Designing an antibody against a bacterial DeoR family transcriptional regulator

The target, a DeoR family transcriptional regulator or possibly one domain of it: MRENRSCVGEAAATLLRGLMIDQAFISASSWSVRGISTPAEDKVTVKRAVASASRQKILVCDATKYGQVATWLALPLAEFNQIVTDDGLPESAIRALAKVDISLLMAKK

The starting antibody Fv, its heavy (H:) and light (L:) chains each numbered sequentially: VH: QVQLQQSGAELVRPGTSVKVSCKASGYDVKYSQMEWIKQRPGQGLEWIGVIYFYDGDANYNEKFRVKATLTADKSSSTAYMQLSSLTSDDSAVYFCARIREGYWGQGTLVTVSA VL: DIVMTQAAPSVPVTPGESVSISCRSSKSVKLEGGSDRLFWFLQRPGQSPQVLIYRAKWRQSGVPDRFSGSGSGTAFTLRISRVEAEDVGVYYCMQSLELPYTFGSGTRLEIK

Structure prediction before any mutation:
Amino acid sequence: MRENRSCVGEAAATLLRGLMIDQAFISASSWSVRGISTPAEDKVTVKRAVASASRQKILVCDATKYGQVATWLALPLAEFNQIVTDDGLPESAIRALAKVDISLLMAKK
Amino acid sequence: QVQLQQSGAELVRPGTSVKVSCKASGYDVKYSQMEWIKQRPGQGLEWIGVIYFYDGDANYNEKFRVKATLTADKSSSTAYMQLSSLTSDDSAVYFCARIREGYWGQGTLVTVSA
Amino acid sequence: DIVMTQAAPSVPVTPGESVSISCRSSKSVKLEGGSDRLFWFLQRPGQSPQVLIYRAKWRQSGVPDRFSGSGSGTAFTLRISRVEAEDVGVYYCMQSLELPYTFGSGTRLEIK
């Protein structure tokens, strides 16, 4: 149970900012061409800290969550080097993602 | 490994057109793009535009919007740039590139001889 | 268009010493919520440009750790420690925040 969410999240983020990470896998429950979002504010701080400490950032996300927007925008999509998702994306989404200059990997279900 | 192989040098007359090709190998171009960059002799770099393999759309630097036409053929993994109404100002080396990933073609010298 | 300015057209250096190359942009190149969209390239004589630094501070794979990038917003610096003869060439910054991407005019590194 979190007693002081902002203190815990900021403490974790401070530790992460002192690290050099070669490759980070970042998950999302809501994503679009604008970026990833989350209903959990404390996850924003940690996700941003991981991203800023990482040489490469890989978004791992469910195609069915594409187009969904949650309360907190955590990271713009252009911060990622690659997106790994499944083959459930609609054609309009693929067209939009192909213009973001990100490696797109669509795994078969 | 990844290679961008450009077509050979061109010597052309003013007022004509030229088409430069850039063949990609070592990766799947389907969801990728190709950028084009101009470098006049002894001078800096200018970004011309980008072509998207998936739908054939392009975005141009306004300076080159009339001069350059970008196309792509994803079945052959080849991007093309056509330069029209050539003048001596178009004499340059032209690069194709995947800038974000650090892949550059070897450059194609275009010389417009009056 | 975002104008990229490299005030020094050339910088002489003695091998083994360090040098800094500056780049400024006419507006911030920081992606909102994200990183600075700033590249550094080296173009050696007769070669295609080579990415050294991306997002202002990250070295491209295979680039020696004597190259480092710093700065944010509108002002950026490439530092080269222990300069070697193979570092001769022209160094360019480039913004990739918005189209058209734009390069600085270049800074030529000269070994004395």

All structures and binding outcomes here are computed predictions, and none has been measured in an experiment.

What happens if the first trial combines L:Glu32Arg in CDR-L1 with L:Lys57His in CDR-L2? The glutamate only grazes Pro76 and the lysine Ser52 (residues without a prefix are the target's). The pair is predicted to be neutral, so the starting sequence remains the working design. The arginine still just brushes Pro76 and the histidine finds no lasting partner, suggesting that neither position contributes much here.

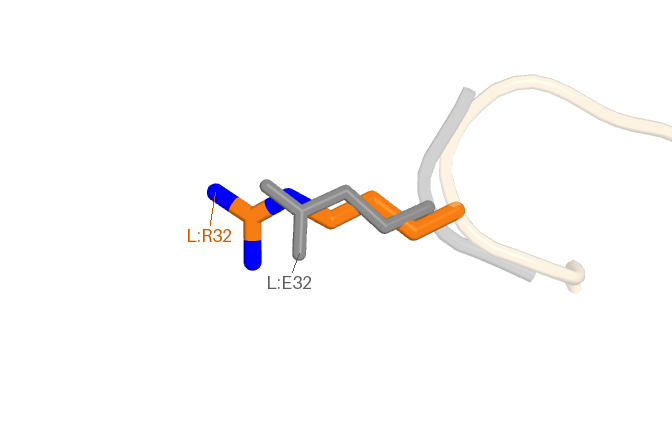
L:Glu32Arg has no target residue near enough to draw; close-ups show old side chains in gray, new ones in orange and target residues in blue. These views use one predicted model apiece and draw its polar contacts as dashes; the description keeps to bonds found in a majority of the models.

L:Ser35, in CDR-L1, hydrogen-bonds to Glu79 through both backbone and side chain, so what does L:Ser35Ala do? It is expected to make no real difference and is set aside. Alanine keeps the backbone bond, and the hydroxyl appears dispensable.

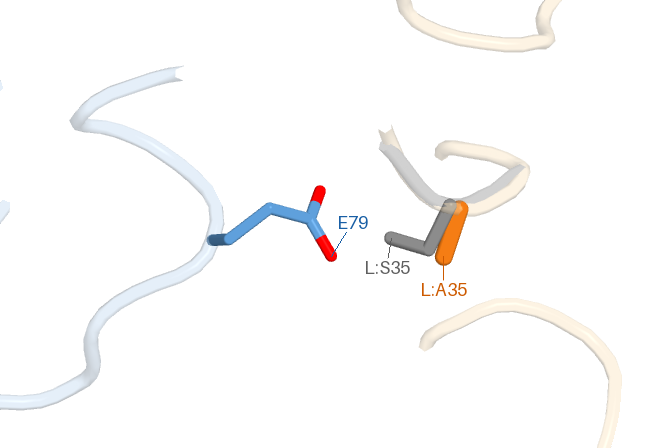
L:Ser35Ala is shown with Glu79.

Nearby, L:Arg37 forms a salt bridge with Glu79, lies against Ala78 and hydrogen-bonds to its backbone. How does the charge reversal L:Arg37Glu fare? The prediction is neutral, and arginine stays. Glutamate gives up those interactions and puts a negative charge near Glu79, so the contacts do not explain this tolerance.

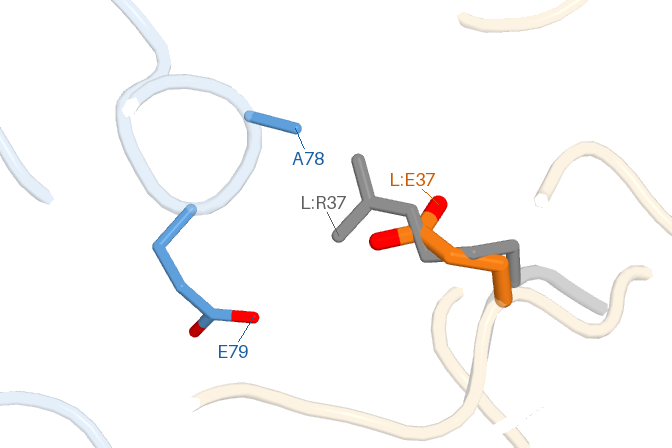
L:Arg37Glu is shown with Ala78 and Glu79.

In CDR-H1, H:Tyr31 rests on a hydrophobic patch of Ile94, Leu104 and Met106. What comes of enlarging it with H:Tyr31Trp? This replacement is expected to hurt and is dropped. Tryptophan retains only Ile94, while H:Tyr54 loses its contact with Ile94 and H:Asp55 its hold on Arg95. The larger ring probably fits poorly and unsettles its neighbors.

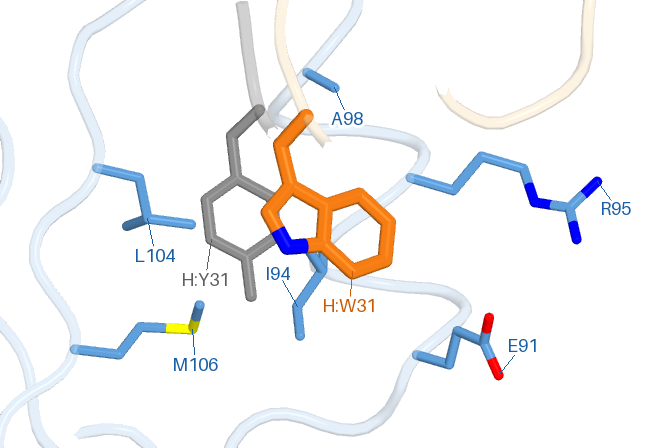
H:Tyr31Trp is shown with Glu91, Ile94, Arg95, Ala98, Leu104 and Met106.

What about L:Arg55Ser in CDR-L2? The arginine packs and forms a salt bridge with Glu79, hydrogen-bonds to the backbone of Ala78 and Glu79, and sits near the target's positive Lys57. The variant is expected to be a stronger binder and becomes the working design. Serine makes no persistent target contact, so the gain may come from relieving charge repulsion or the cost of confining a long, charged side chain.

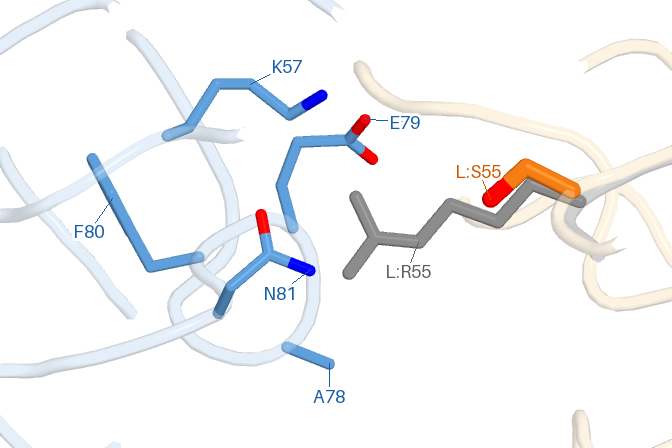
L:Arg55Ser is shown with the target's Lys57, Ala78, Glu79, Phe80 and Asn81.

H:Tyr52, in CDR-H2, leans on Lys99 in a target helix. Where does H:Tyr52Trp lead? It is predicted to be deleterious, and tyrosine is kept. Tryptophan preserves the packing and even adds a hydrogen bond to the Lys99 backbone. The contacts offer no explanation, though its bulk may be awkward here.

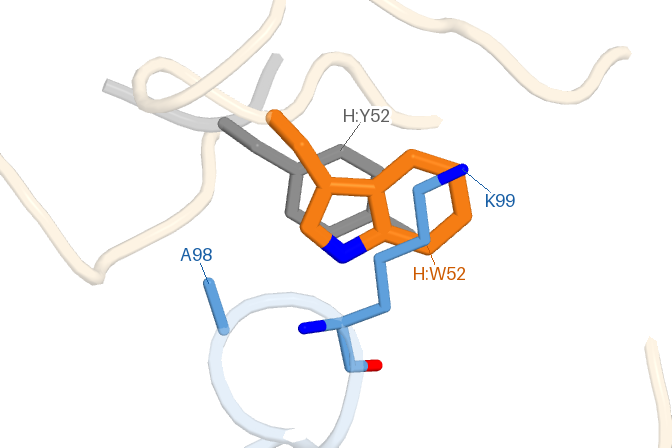
H:Tyr52Trp is shown with Ala98 and Lys99.

What if H:Arg100Leu in CDR-H3 accompanies L:Gly33Asn in CDR-L1? The arginine touches Asp101 and hydrogen-bonds to the backbone of Ala78, Phe80 and Asp101, while the glycine skims Arg48, Ala74, Leu75 and Pro76. Together they are expected to hurt severely and are discarded. The antibody can no longer be placed on the target with confidence. Leucine cannot supply the side-chain hydrogen bonds, and losing glycine may strain the loop, but either or both could be responsible.

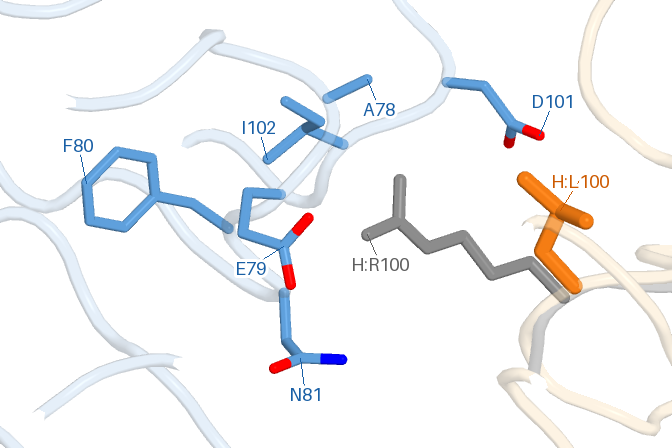
H:Arg100Leu, overlaid on the earlier design's pose, is shown with Ala78, Glu79, Phe80, Asn81, Asp101 and Ile102.

H:Tyr54, in CDR-H2, lies along the helical residues Glu91, Ile94, Arg95 and Ala98, hydrogen-bonding to Glu91. What is the effect of H:Tyr54Asn? A weaker binder is expected, so the working design stands. Asparagine scarcely reaches Arg95 and Ala98, and H:Tyr31 slips off Leu104 and Met106. The ring probably provides broad packing that a short amide cannot.

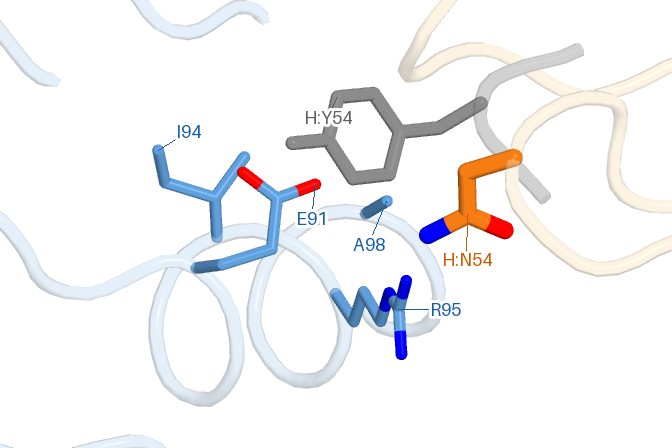
H:Tyr54Asn is shown with Glu91, Ile94, Arg95 and Ala98.

How does L:Trp58Phe play out in CDR-L2, where tryptophan covers Met20, Ala53, Ser54 and Arg55? It is predicted to be neutral and is not adopted. Phenylalanine keeps only Ser54 and Arg55, which suggests that the longer reach adds little.

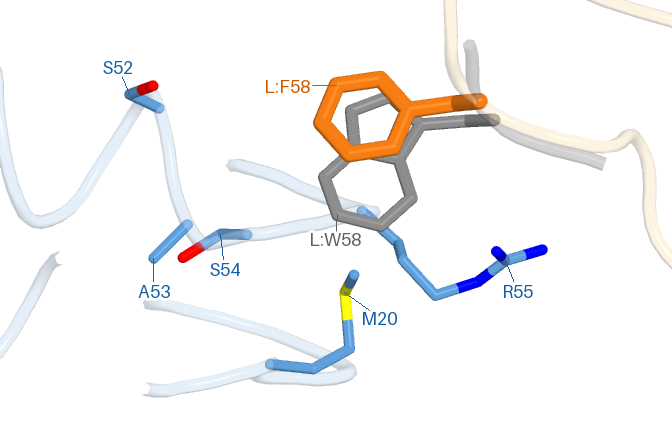
L:Trp58Phe is shown with Met20, Ser52, Ala53, Ser54 and Arg55.

What follows from pairing L:Gly34Leu in CDR-L1 with L:Tyr54Phe in the framework? The glycine hardly meets Pro76 and Glu79, and the tyrosine hydrogen-bonds to Gln56 and the Arg55 backbone. The combination is predicted to be beneficial, and both replacements enter the working design. Leucine nestles against Arg48, Leu75, Pro76 and Glu79, while phenylalanine trades hydrogen bonds for packing on Arg55. L:Leu31 and L:Glu32 also gain contacts. Filling the space beside the loop is a plausible cause, though this trial cannot divide the credit.

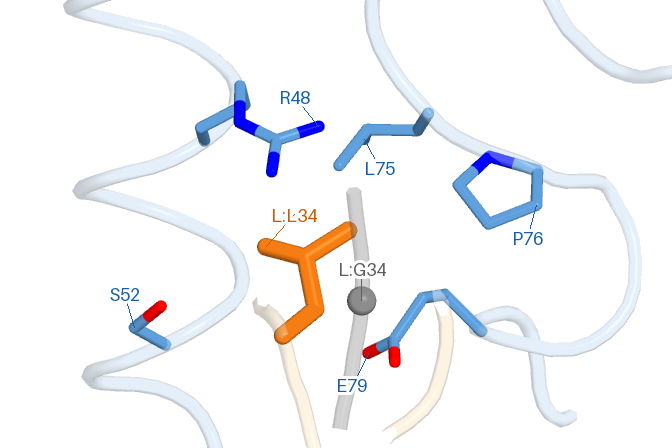
L:Gly34Leu is shown with Arg48, Ser52, Leu75, Pro76 and Glu79.

With that leucine seated among Arg48, Leu75, Pro76 and Glu79, what does L:Leu34Gln do? It is expected to hurt, so leucine remains. Glutamine holds only Pro76, and L:Leu31 loses its packing on Pro76, Ala78 and Glu79. The site seems to prefer a nonpolar side chain, which may also steady the loop.

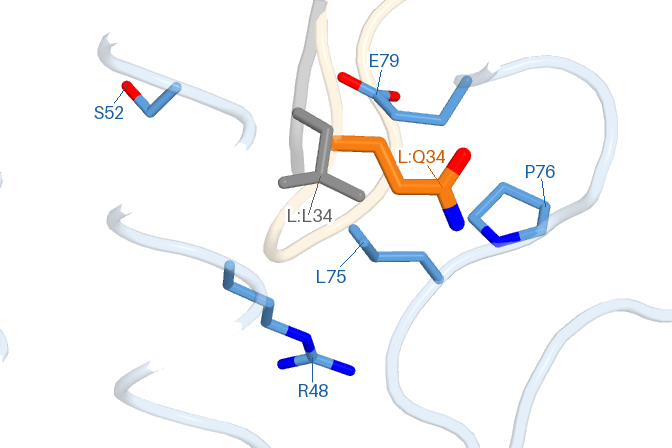
L:Leu34Gln is shown with Arg48, Ser52, Leu75, Pro76 and Glu79.

In the working design, H:Arg100 now simply rests against Asp101, in a target loop. How is H:Arg100His received? Predicted binding is essentially unchanged, and arginine stays. Histidine packs on Asp101 and hydrogen-bonds to it, so another polar side chain can apparently serve.

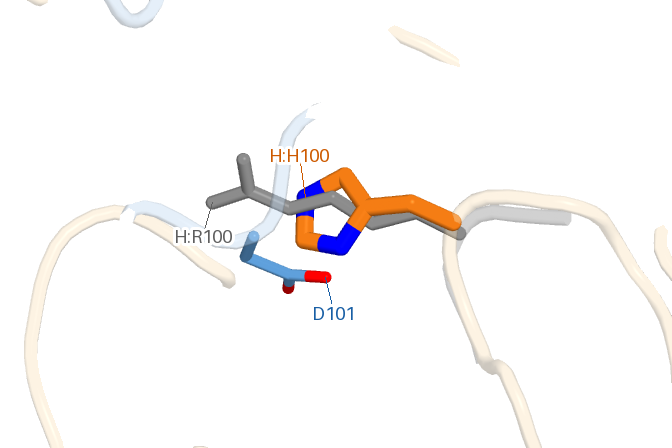
H:Arg100His is shown with Asp101.

L:Arg59, in CDR-L2, hydrogen-bonds through its backbone to the target's Arg55. What does L:Arg59Tyr bring? It is expected neither to help nor to hurt, and is left out. Tyrosine adds packing on Arg55 and keeps the backbone bond, which may matter more than the side chain.

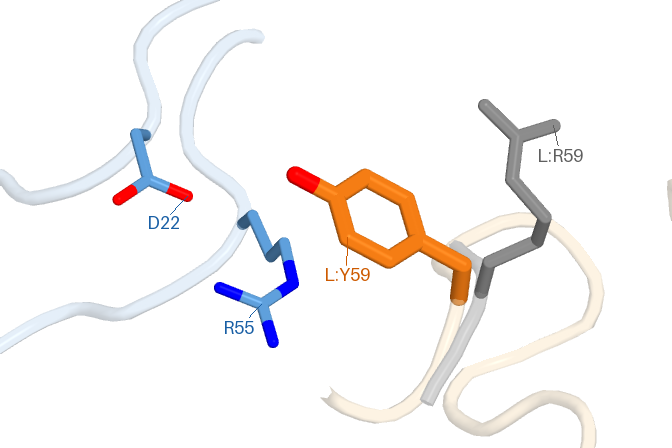
L:Arg59Tyr is shown with Asp22 and Arg55.

What happens when H:Tyr31Ala and H:Tyr52Thr remove the rings lying on Ile94, Leu104 and Met106 and on Lys99, respectively? The pair is predicted to be neutral and is not carried forward. Alanine touches Leu104, threonine meets Ala98 and Lys99, and H:Gln33 shifts from Asp101 to Lys99. These positions seem to accept shrinking more readily than enlargement, although one replacement could be offsetting the other.

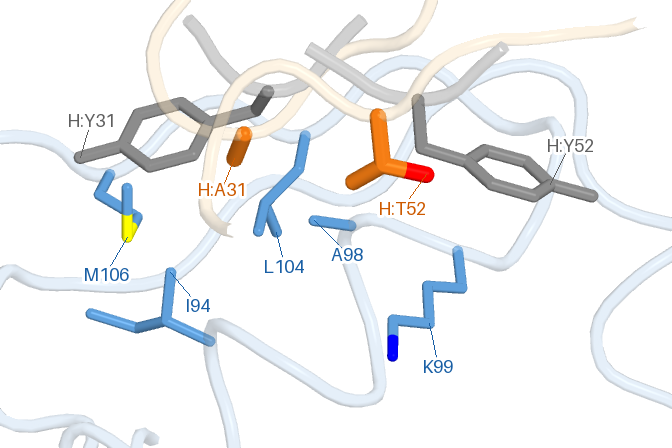
H:Tyr31Ala and H:Tyr52Thr are shown with Ile94, Ala98, Lys99, Leu104 and Met106.

And L:Ser61Asn, where the CDR-L2 serine hydrogen-bonds to Arg55? No appreciable change is expected, so serine is retained. Asparagine also bonds to Arg55, suggesting that either small polar residue will do.

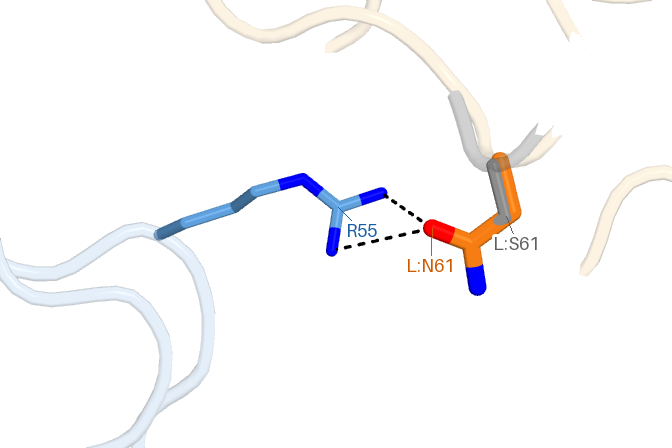
L:Ser61Asn is shown with Arg55.

The best design overall carries L:Gly34Leu, L:Tyr54Phe and L:Arg55Ser. It has a confidently modelled interface and is expected to be a stronger binder than the starting antibody.

Its sequence is: VH: QVQLQQSGAELVRPGTSVKVSCKASGYDVKYSQMEWIKQRPGQGLEWIGVIYFYDGDANYNEKFRVKATLTADKSSSTAYMQLSSLTSDDSAVYFCARIREGYWGQGTLVTVSA VL: DIVMTQAAPSVPVTPGESVSISCRSSKSVKLEGLSDRLFWFLQRPGQSPQVLIFSAKWRQSGVPDRFSGSGSGTAFTLRISRVEAEDVGVYYCMQSLELPYTFGSGTRLEIK

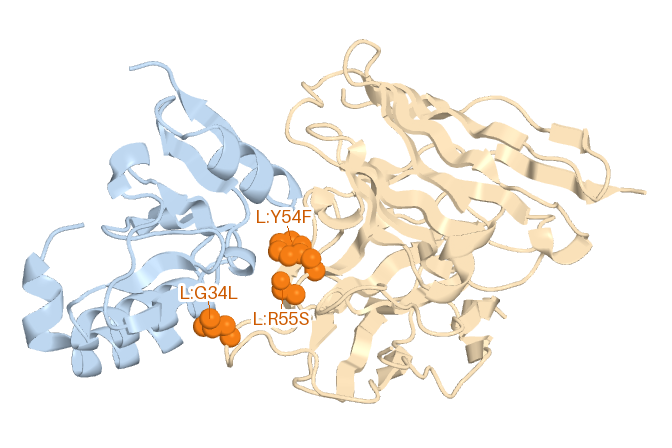
The final complex has the target in pale blue, the antibody in pale orange and the side chains that differ from the start as orange spheres.

What, then, does this target want? The predictions favor well-fitted packing in two places: tyrosine at H:54 along the helix from Glu91 to Ala98, and leucine at L:34 against Leu75 and Pro76. Polar amides do worse at both. They also favor serine over arginine at L:55, despite the lost salt bridge. Phenylalanine at L:54 belongs to the best design, though it was never tried alone.

Around these sites, the modelled interface has H:Asp55 and H:Asp57 pairing with Lys99, and CDR-L2 holding the target's Arg55 with an aromatic ring and hydrogen bonds, with latitude at L:58, L:59 and L:61. Arginine or histidine suits H:100 beside Asp101. The predictions argue against tryptophan at H:31 or H:52, and especially against combining H:Arg100Leu with L:Gly33Asn.